Client: The target is a BON domain-containing protein from Pirellulales, possibly just one domain of it: MNPSMERTGTISSNRVAEAARARLRNHPHPPIQEISCECDTEGRLVLRGRLPSYYLKQLAQTAVARLPGVEQVLNETEVVRRTV

My starting binder is a nanobody: DVQLVESGGGLVQPGGSLRLSCAASGRTSSIFAMGWFRQAPGKEREFVVAIFSNGDTDDAVSLEGRFTISRDNAKNTVYLQINSLRPEDTAVYYCASLSYNPFAVDPSKSFKEYWGQGTLVTVSS

The two are predicted to dock like this:
């Protein structure tokens, strides 16, 4: 089993998700501020929402990947290249 | 550290074309992606187009194929070709890059974004 999964516990996962939401909300790129996330007990942080580019999809993932307690980022954001 | 220098902005008439350049220097081997953003007066900065180190391109704004990015790897330079210019394309155009920090313990967690100073494109009659 993945030994890093034991480091995040249930209480830690709520704190990790709150820290990630704050990082995203304060991001310099406005579309990233709209991205939501949830963290499971194993430290898997799931990002959801819509972004206008793959460049920003990668940057959103990078913004949260270094947070304490994040063992993996599952980037489920959708790239929407057109408004119409 | 990566330094980005834009050039090629200026005044152009509607329907015209411009080619913007962004030359990268410094730790250019760490560059993962380079691209262009723009910010019109009173508007939020918006993504225009990017190119990744593997050559894939990324265009998040529907600009009807008028914006094309290309790269000269030998010069560490990307270009933004803007065709069929319209007054609403008037903006400061910024070059940006995502680069690995080679001293990071986990490279997947350590992209750094670098910005140029911007180059003004004005589209007027």
């Amino acid at each position: 089993m993945n030994p890093s999964m034991e480091r995040t516990g249930t209480i830690s996962s709520n704190r990790v998700a709150e820290a990630a939401r704050a990082r995203l909300r304060n991001h310099p790129h406005p579309p990233i501020q709209e991205i939501s996330c949830e963290c499971d007990t194993e430290g898997r942080l799931v990002l959801r929402g819509r972004l206008p580019s793959y460049y920003l999809k990668q940057l959103a993932q990078t913004a949260v990947a270094r947070l304490p307690g994040v063992e993996q980022v599952l980037n489920e954001t959708e790239v929407v290249r057109r408004t119409v | 550290d990566v330094q980005l220098v834009e050039s090629g902005g200026g005044l152009v008439q509607p329907g015209g074309s411009l080619r913007l350049s962004c030359a990268a220097s410094g730790r250019t081997s760490s560059i993962f992606a380079m691209g262009w953003f723009r910010q019109a007066p009173g508007k939020e900065r918006e993504f225009v187009v990017a190119i990744f180190s593997n050559g894939d391109t990324d265009d998040a704004v529907s600009l009807e194929g008028r914006f094309t990015i290309s790269r000269d790897n030998a010069k560490n330079t990307v270009y933004l070709q803007i065709n069929s210019l319209r007054p609403e394309d008037t903006a400061v155009y910024y070059c940006a890059s995502l680069s690995y920090n080679p001293f990071a313990v986990d490279p997947s967690k350590s992209f750094k974004e670098y910005w140029g100073q911007g180059t003004l494109v004005t589209v007027s009659s």

Where does it sit?

Consultant: On a largely helical surface around target Y54, Y55, Q58, L59 and T62, bordered by loop residues H29 and S53. Numbering is sequential along each chain, not an antibody scheme. Every structure and effect on binding here is a model's prediction, not a measurement.

Client: What about changing the binder's D to I at position 58 and D to Y at position 59?

Consultant: That ranks far worse than the start, our baseline. In CDR2, D58 hydrogen-bonds to the backbone of target Y54 and Y55, while D59 only grazes the target. No reliable pose remains, plausibly because isoleucine cannot accept those bonds.

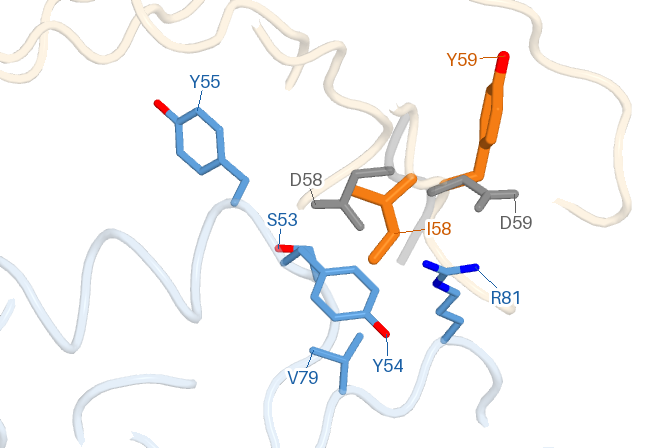
D to I at position 58 and D to Y at position 59, overlaid on the earlier pose, with old side chains gray, new ones orange and target residues, including Y54 and Y55, blue. The close-ups each come from a single predicted structure, whose polar contacts are dashed; the description keeps to bonds found in a majority of the models.

Client: And D to E at position 58 with S to T at position 108?

Consultant: Predicted affinity rises, making this the baseline. E58 keeps the carboxylate and both backbone bonds. In CDR3, T108 brushes target Q58 and Q61, where serine has no lasting contact, although binder F47 leaves target Y55. Either substitution could supply the gain.

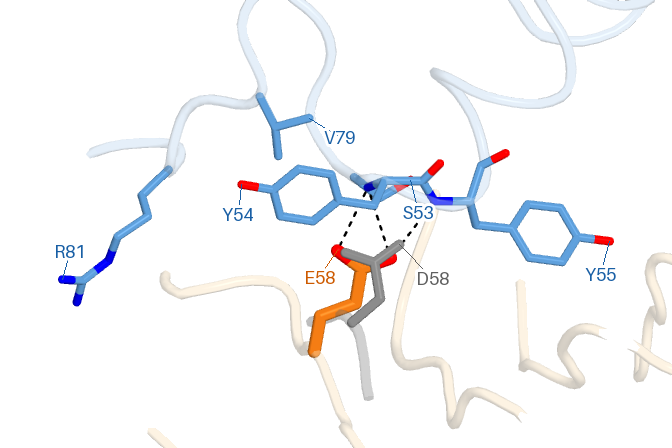
D to E at position 58, beside target S53, Y54 and Y55.

Client: F to S at position 111 and E to W at position 113?

Consultant: The pair is predicted to be severely damaging. In CDR3, F111 rests against target Q58, and E113 hydrogen-bonds to target H29 and Y55. Losing a ring while replacing a carboxylate with bulky tryptophan may explain why the binder cannot be confidently placed.

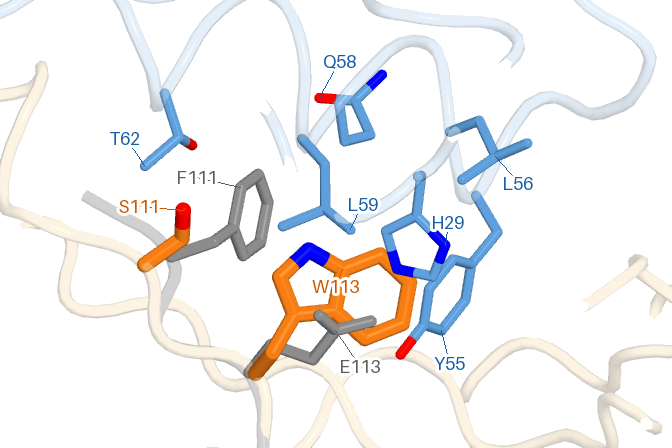
F to S at position 111 and E to W at position 113, overlaid near target H29, Y55 and Q58.

Client: F to W at position 52 with L to R at position 98?

Consultant: This candidate scores far below the baseline, with an uncertain pose. Binder F52 lies against target Y54 and Y55, and binder L98 against target Y55 and L59. Tryptophan may crowd the tyrosines, while arginine would bring charge into a hydrophobic patch.

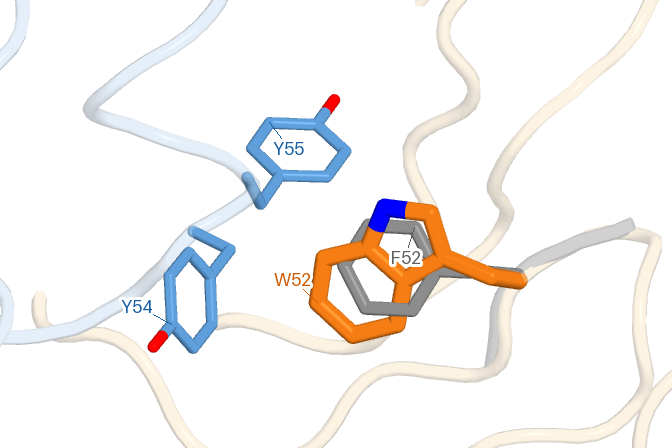
F to W at position 52, overlaid beside target Y54 and Y55.

Client: What happens with Y to P at position 100 and S to T at position 110?

Consultant: Predicted affinity rises sharply, and both carry forward. Unlike serine, T110 packs against target T62, and framework V61 gains contact with target R82. Neither residue at binder position 100 steadily touches the target. Proline may stiffen CDR3 and threonine's methyl may improve the fit, but their contributions cannot be separated.

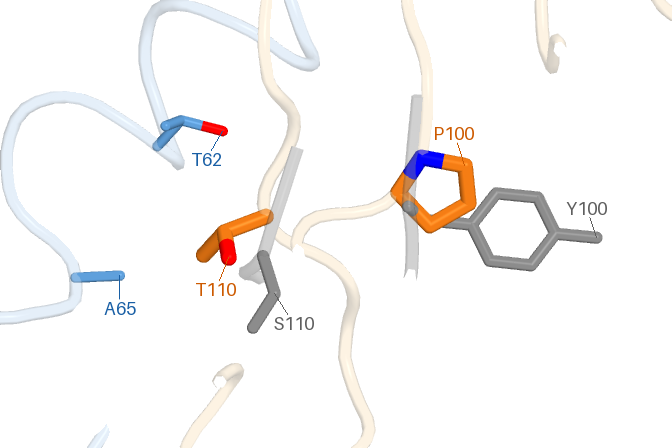
Y to P at position 100 and S to T at position 110, with target T62 and A65.

Client: F to Y at position 111 alone?

Consultant: It ranks far worse. Binder F111 contacts target Q58, and its backbone hydrogen-bonds to target T62. One added hydroxyl leaves no dependable pose, suggesting little room for bulk or polarity at the ring's tip.

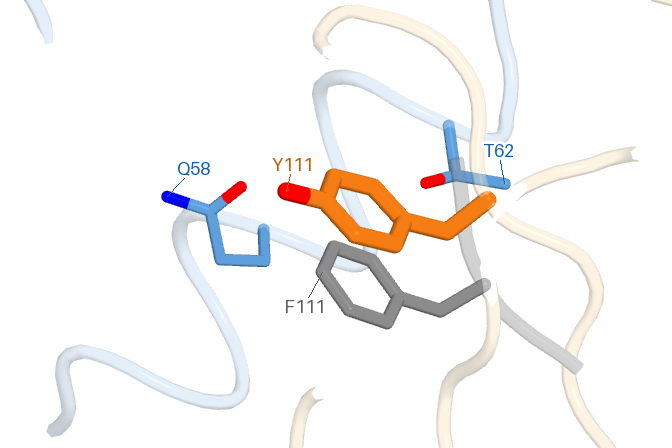
F to Y at position 111, beside target Q58 and T62.

Client: F to L at position 52 and L to P at position 98?

Consultant: These are predicted to destabilize the complex greatly. Both original side chains touch target Y55, and the candidate has no convincing placement. Leucine gives up aromatic packing, and proline could distort the base of CDR3.

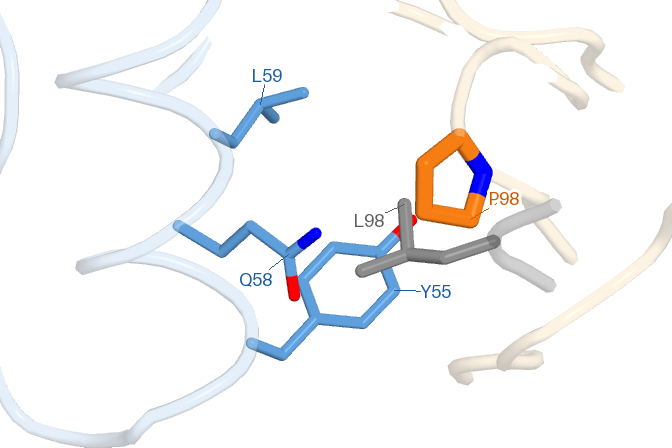
L to P at position 98, near target Y55, Q58 and L59.

Client: How about T to Q at position 110 with E to Y at position 113?

Consultant: Predicted affinity falls steeply, and the pose becomes unreliable. Glutamine may fit target T62 less neatly than threonine, while tyrosine probably cannot reproduce the glutamate's bonds to target H29 and Y55.

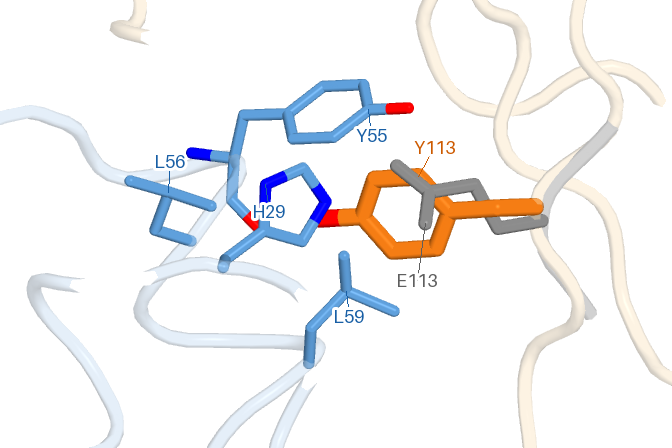
E to Y at position 113, overlaid near target H29, Y55 and L59.

Client: S to E at position 97?

Consultant: It scores far below the baseline. Binder S97 just grazes target Y55; glutamate makes no steady contact, and the pose shifts. Binder D59 gains a salt bridge to target R81, but CDR3 loses packing against target Q58, L59 and T62. A small residue here seems to help seat the loop.

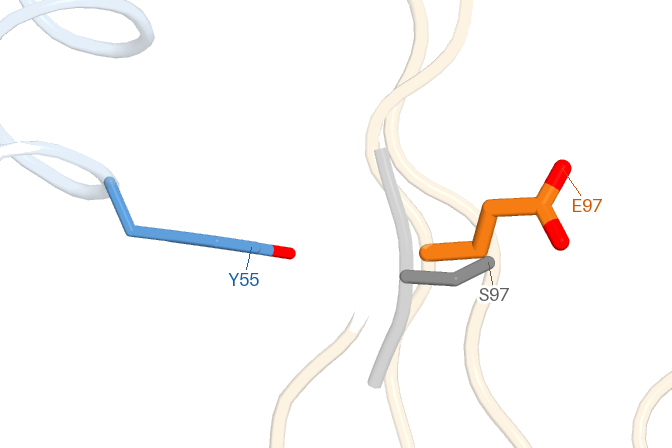
S to E at position 97, near target Y55.

Client: D to Y at position 59 and L to F at position 98?

Consultant: This candidate ranks far worse, without a trustworthy pose. Binder D59 forms a salt bridge with target R82 in the baseline, which tyrosine cannot do. Phenylalanine may also overfill leucine's space beside target Y55 and L59.

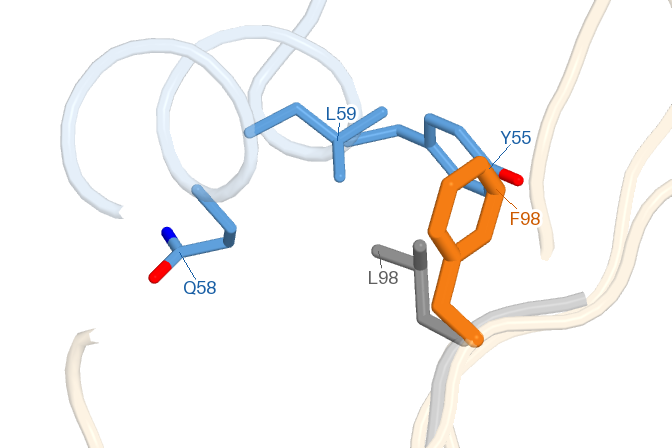
L to F at position 98, overlaid near target Y55, Q58 and L59.

Client: S to V at position 99?

Consultant: That is predicted to stabilize the complex and becomes the baseline. Neither residue steadily touches the target, yet binder D106 gains a salt bridge to target R66, and binder T108 meets target A65. The effect looks indirect, perhaps through branched valine shaping CDR3.

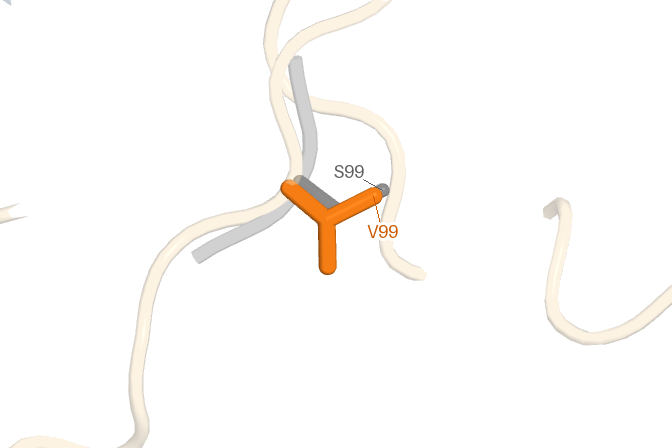
S to V at position 99, with no target residue close enough to draw.

Client: T to P at position 57 with E to N at position 58?

Consultant: Predicted affinity falls greatly, and placement is uncertain. Binder T57 has no lasting contact, but proline could bend CDR2. Asparagine, shorter than glutamate and neutral, may hold the backbone of target Y54 and Y55 less well.

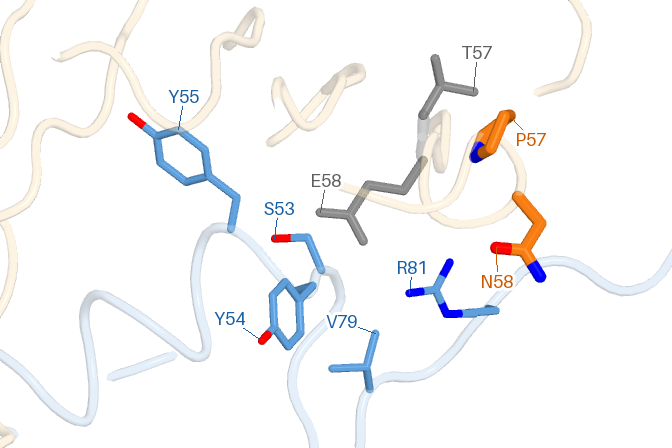
T to P at position 57 and E to N at position 58, overlaid near target S53, Y54 and Y55.

Client: V to S at position 105?

Consultant: It is predicted to be tolerated, ranking about level, so the baseline keeps valine. Serine loses a glancing contact with target R66, while binder T108 gains a hydrogen bond to the backbone of target V73. The position appears peripheral.

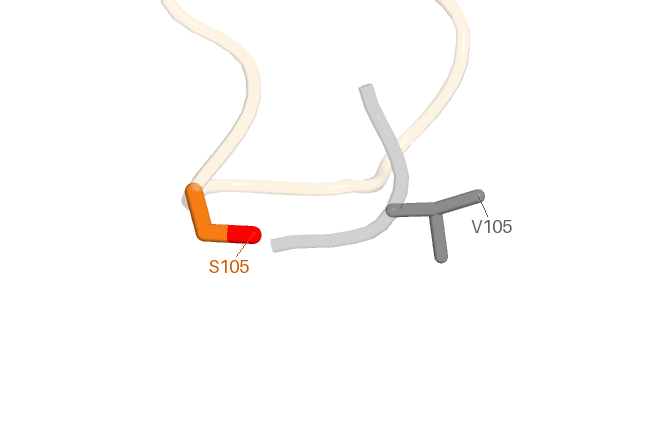
V to S at position 105, with the old binder overlaid on the new pose and no target residue near enough to draw.

Client: F to L at position 52 and T to G at position 110?

Consultant: The candidate ranks worse. Leucine loses contact with target Y54 and Y55, and glycine only skims target T62. Binder F32 and F47 gain contacts, but others go, including the salt bridge to target R66. A pose survives with this leucine, hinting that proline causes the earlier pair's greater damage, though the baselines differ.

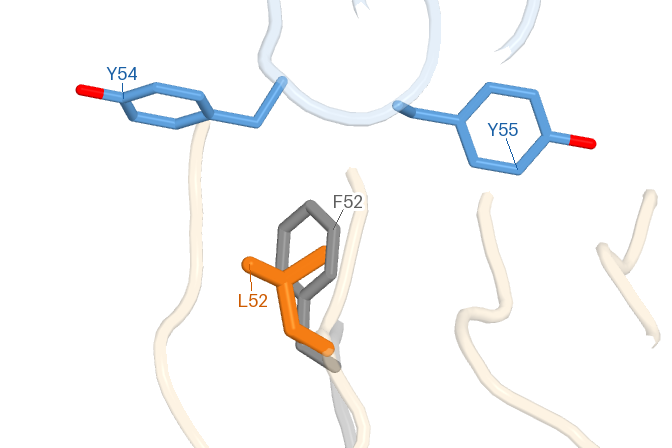
F to L at position 52, beside target Y54 and Y55.

Client: And F to L at position 32?

Consultant: That substitution is predicted to be highly damaging. Both side chains merely brush target Q58, so direct contact doesn't explain it. CDR3 loses contacts with target Q61, A65 and R66, suggesting that this CDR1 ring supports the neighbouring loop.

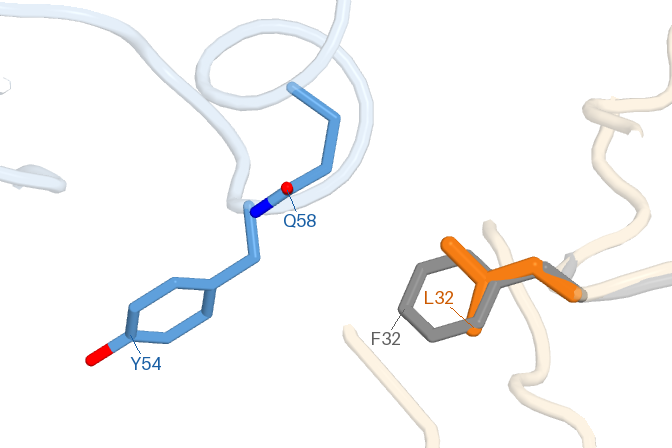
F to L at position 32, near target Y54 and Q58.

Client: E to G at position 58 with D to N at position 59?

Consultant: It scores far below the baseline and lacks a credible pose. Glycine has no side chain to bond with the backbone of target Y54 and Y55, and asparagine lacks the charge that pairs with target R82. Either loss could matter.

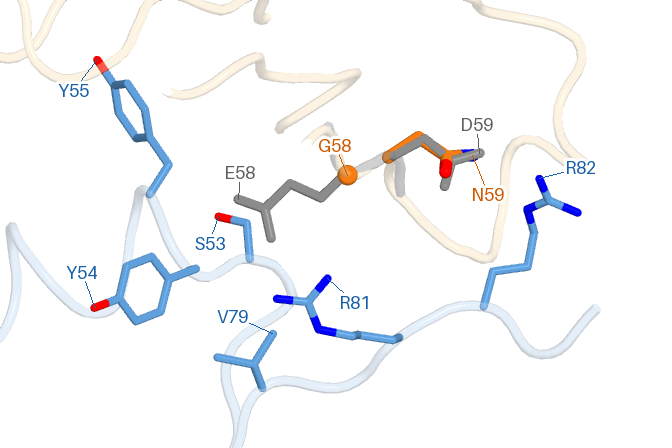
E to G at position 58 and D to N at position 59, overlaid near target Y54, Y55 and R82.

Client: T to V at position 110 and E to I at position 113?

Consultant: Predicted affinity falls sharply, with no reliable placement. Valine keeps the shape that threonine presents to target T62 but drops the hydroxyl. Isoleucine's side chain cannot hydrogen-bond to target H29 or Y55, plausibly the larger loss.

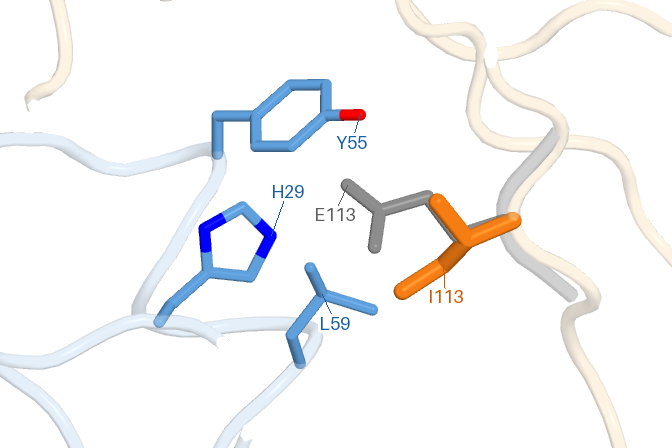
E to I at position 113, overlaid near target H29, Y55 and L59.

Client: Which design comes out best?

Consultant: The one carrying E58, V99, P100, T108 and T110. It ranks far better than the start, with a confidently predicted interface: DVQLVESGGGLVQPGGSLRLSCAASGRTSSIFAMGWFRQAPGKEREFVVAIFSNGDTEDAVSLEGRFTISRDNAKNTVYLQINSLRPEDTAVYYCASLVPNPFAVDPTKTFKEYWGQGTLVTVSS

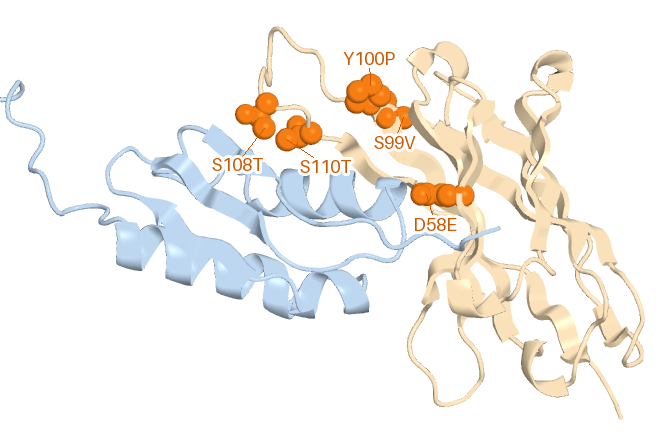
The final complex, with the target pale blue, the binder pale orange and substituted side chains as orange spheres.

Client: So what does this target want from a binder?

Consultant: The predictions favor surrounding target Y55 with hydrophobic side chains: the binder's A33, F37, A50, F52 and L98. They favor carboxylates at binder position 58, for the backbone of target Y54 and Y55, and at 113, for target H29 and Y55. Binder D59 and D106 pair with target R82 and R66 respectively, while binder T108, T110 and F111 cover the target from Q58 to A65. Behind the interface, binder F32, small S97, V99 and possibly P100 appear to support CDR3.

They disfavor tyrosine at binder position 111, glutamate at 97 and leucine at 32. Removing the acids at 58, 59 or 113, or replacing F52 or L98, also looks unfavorable, although that evidence comes only from paired substitutions.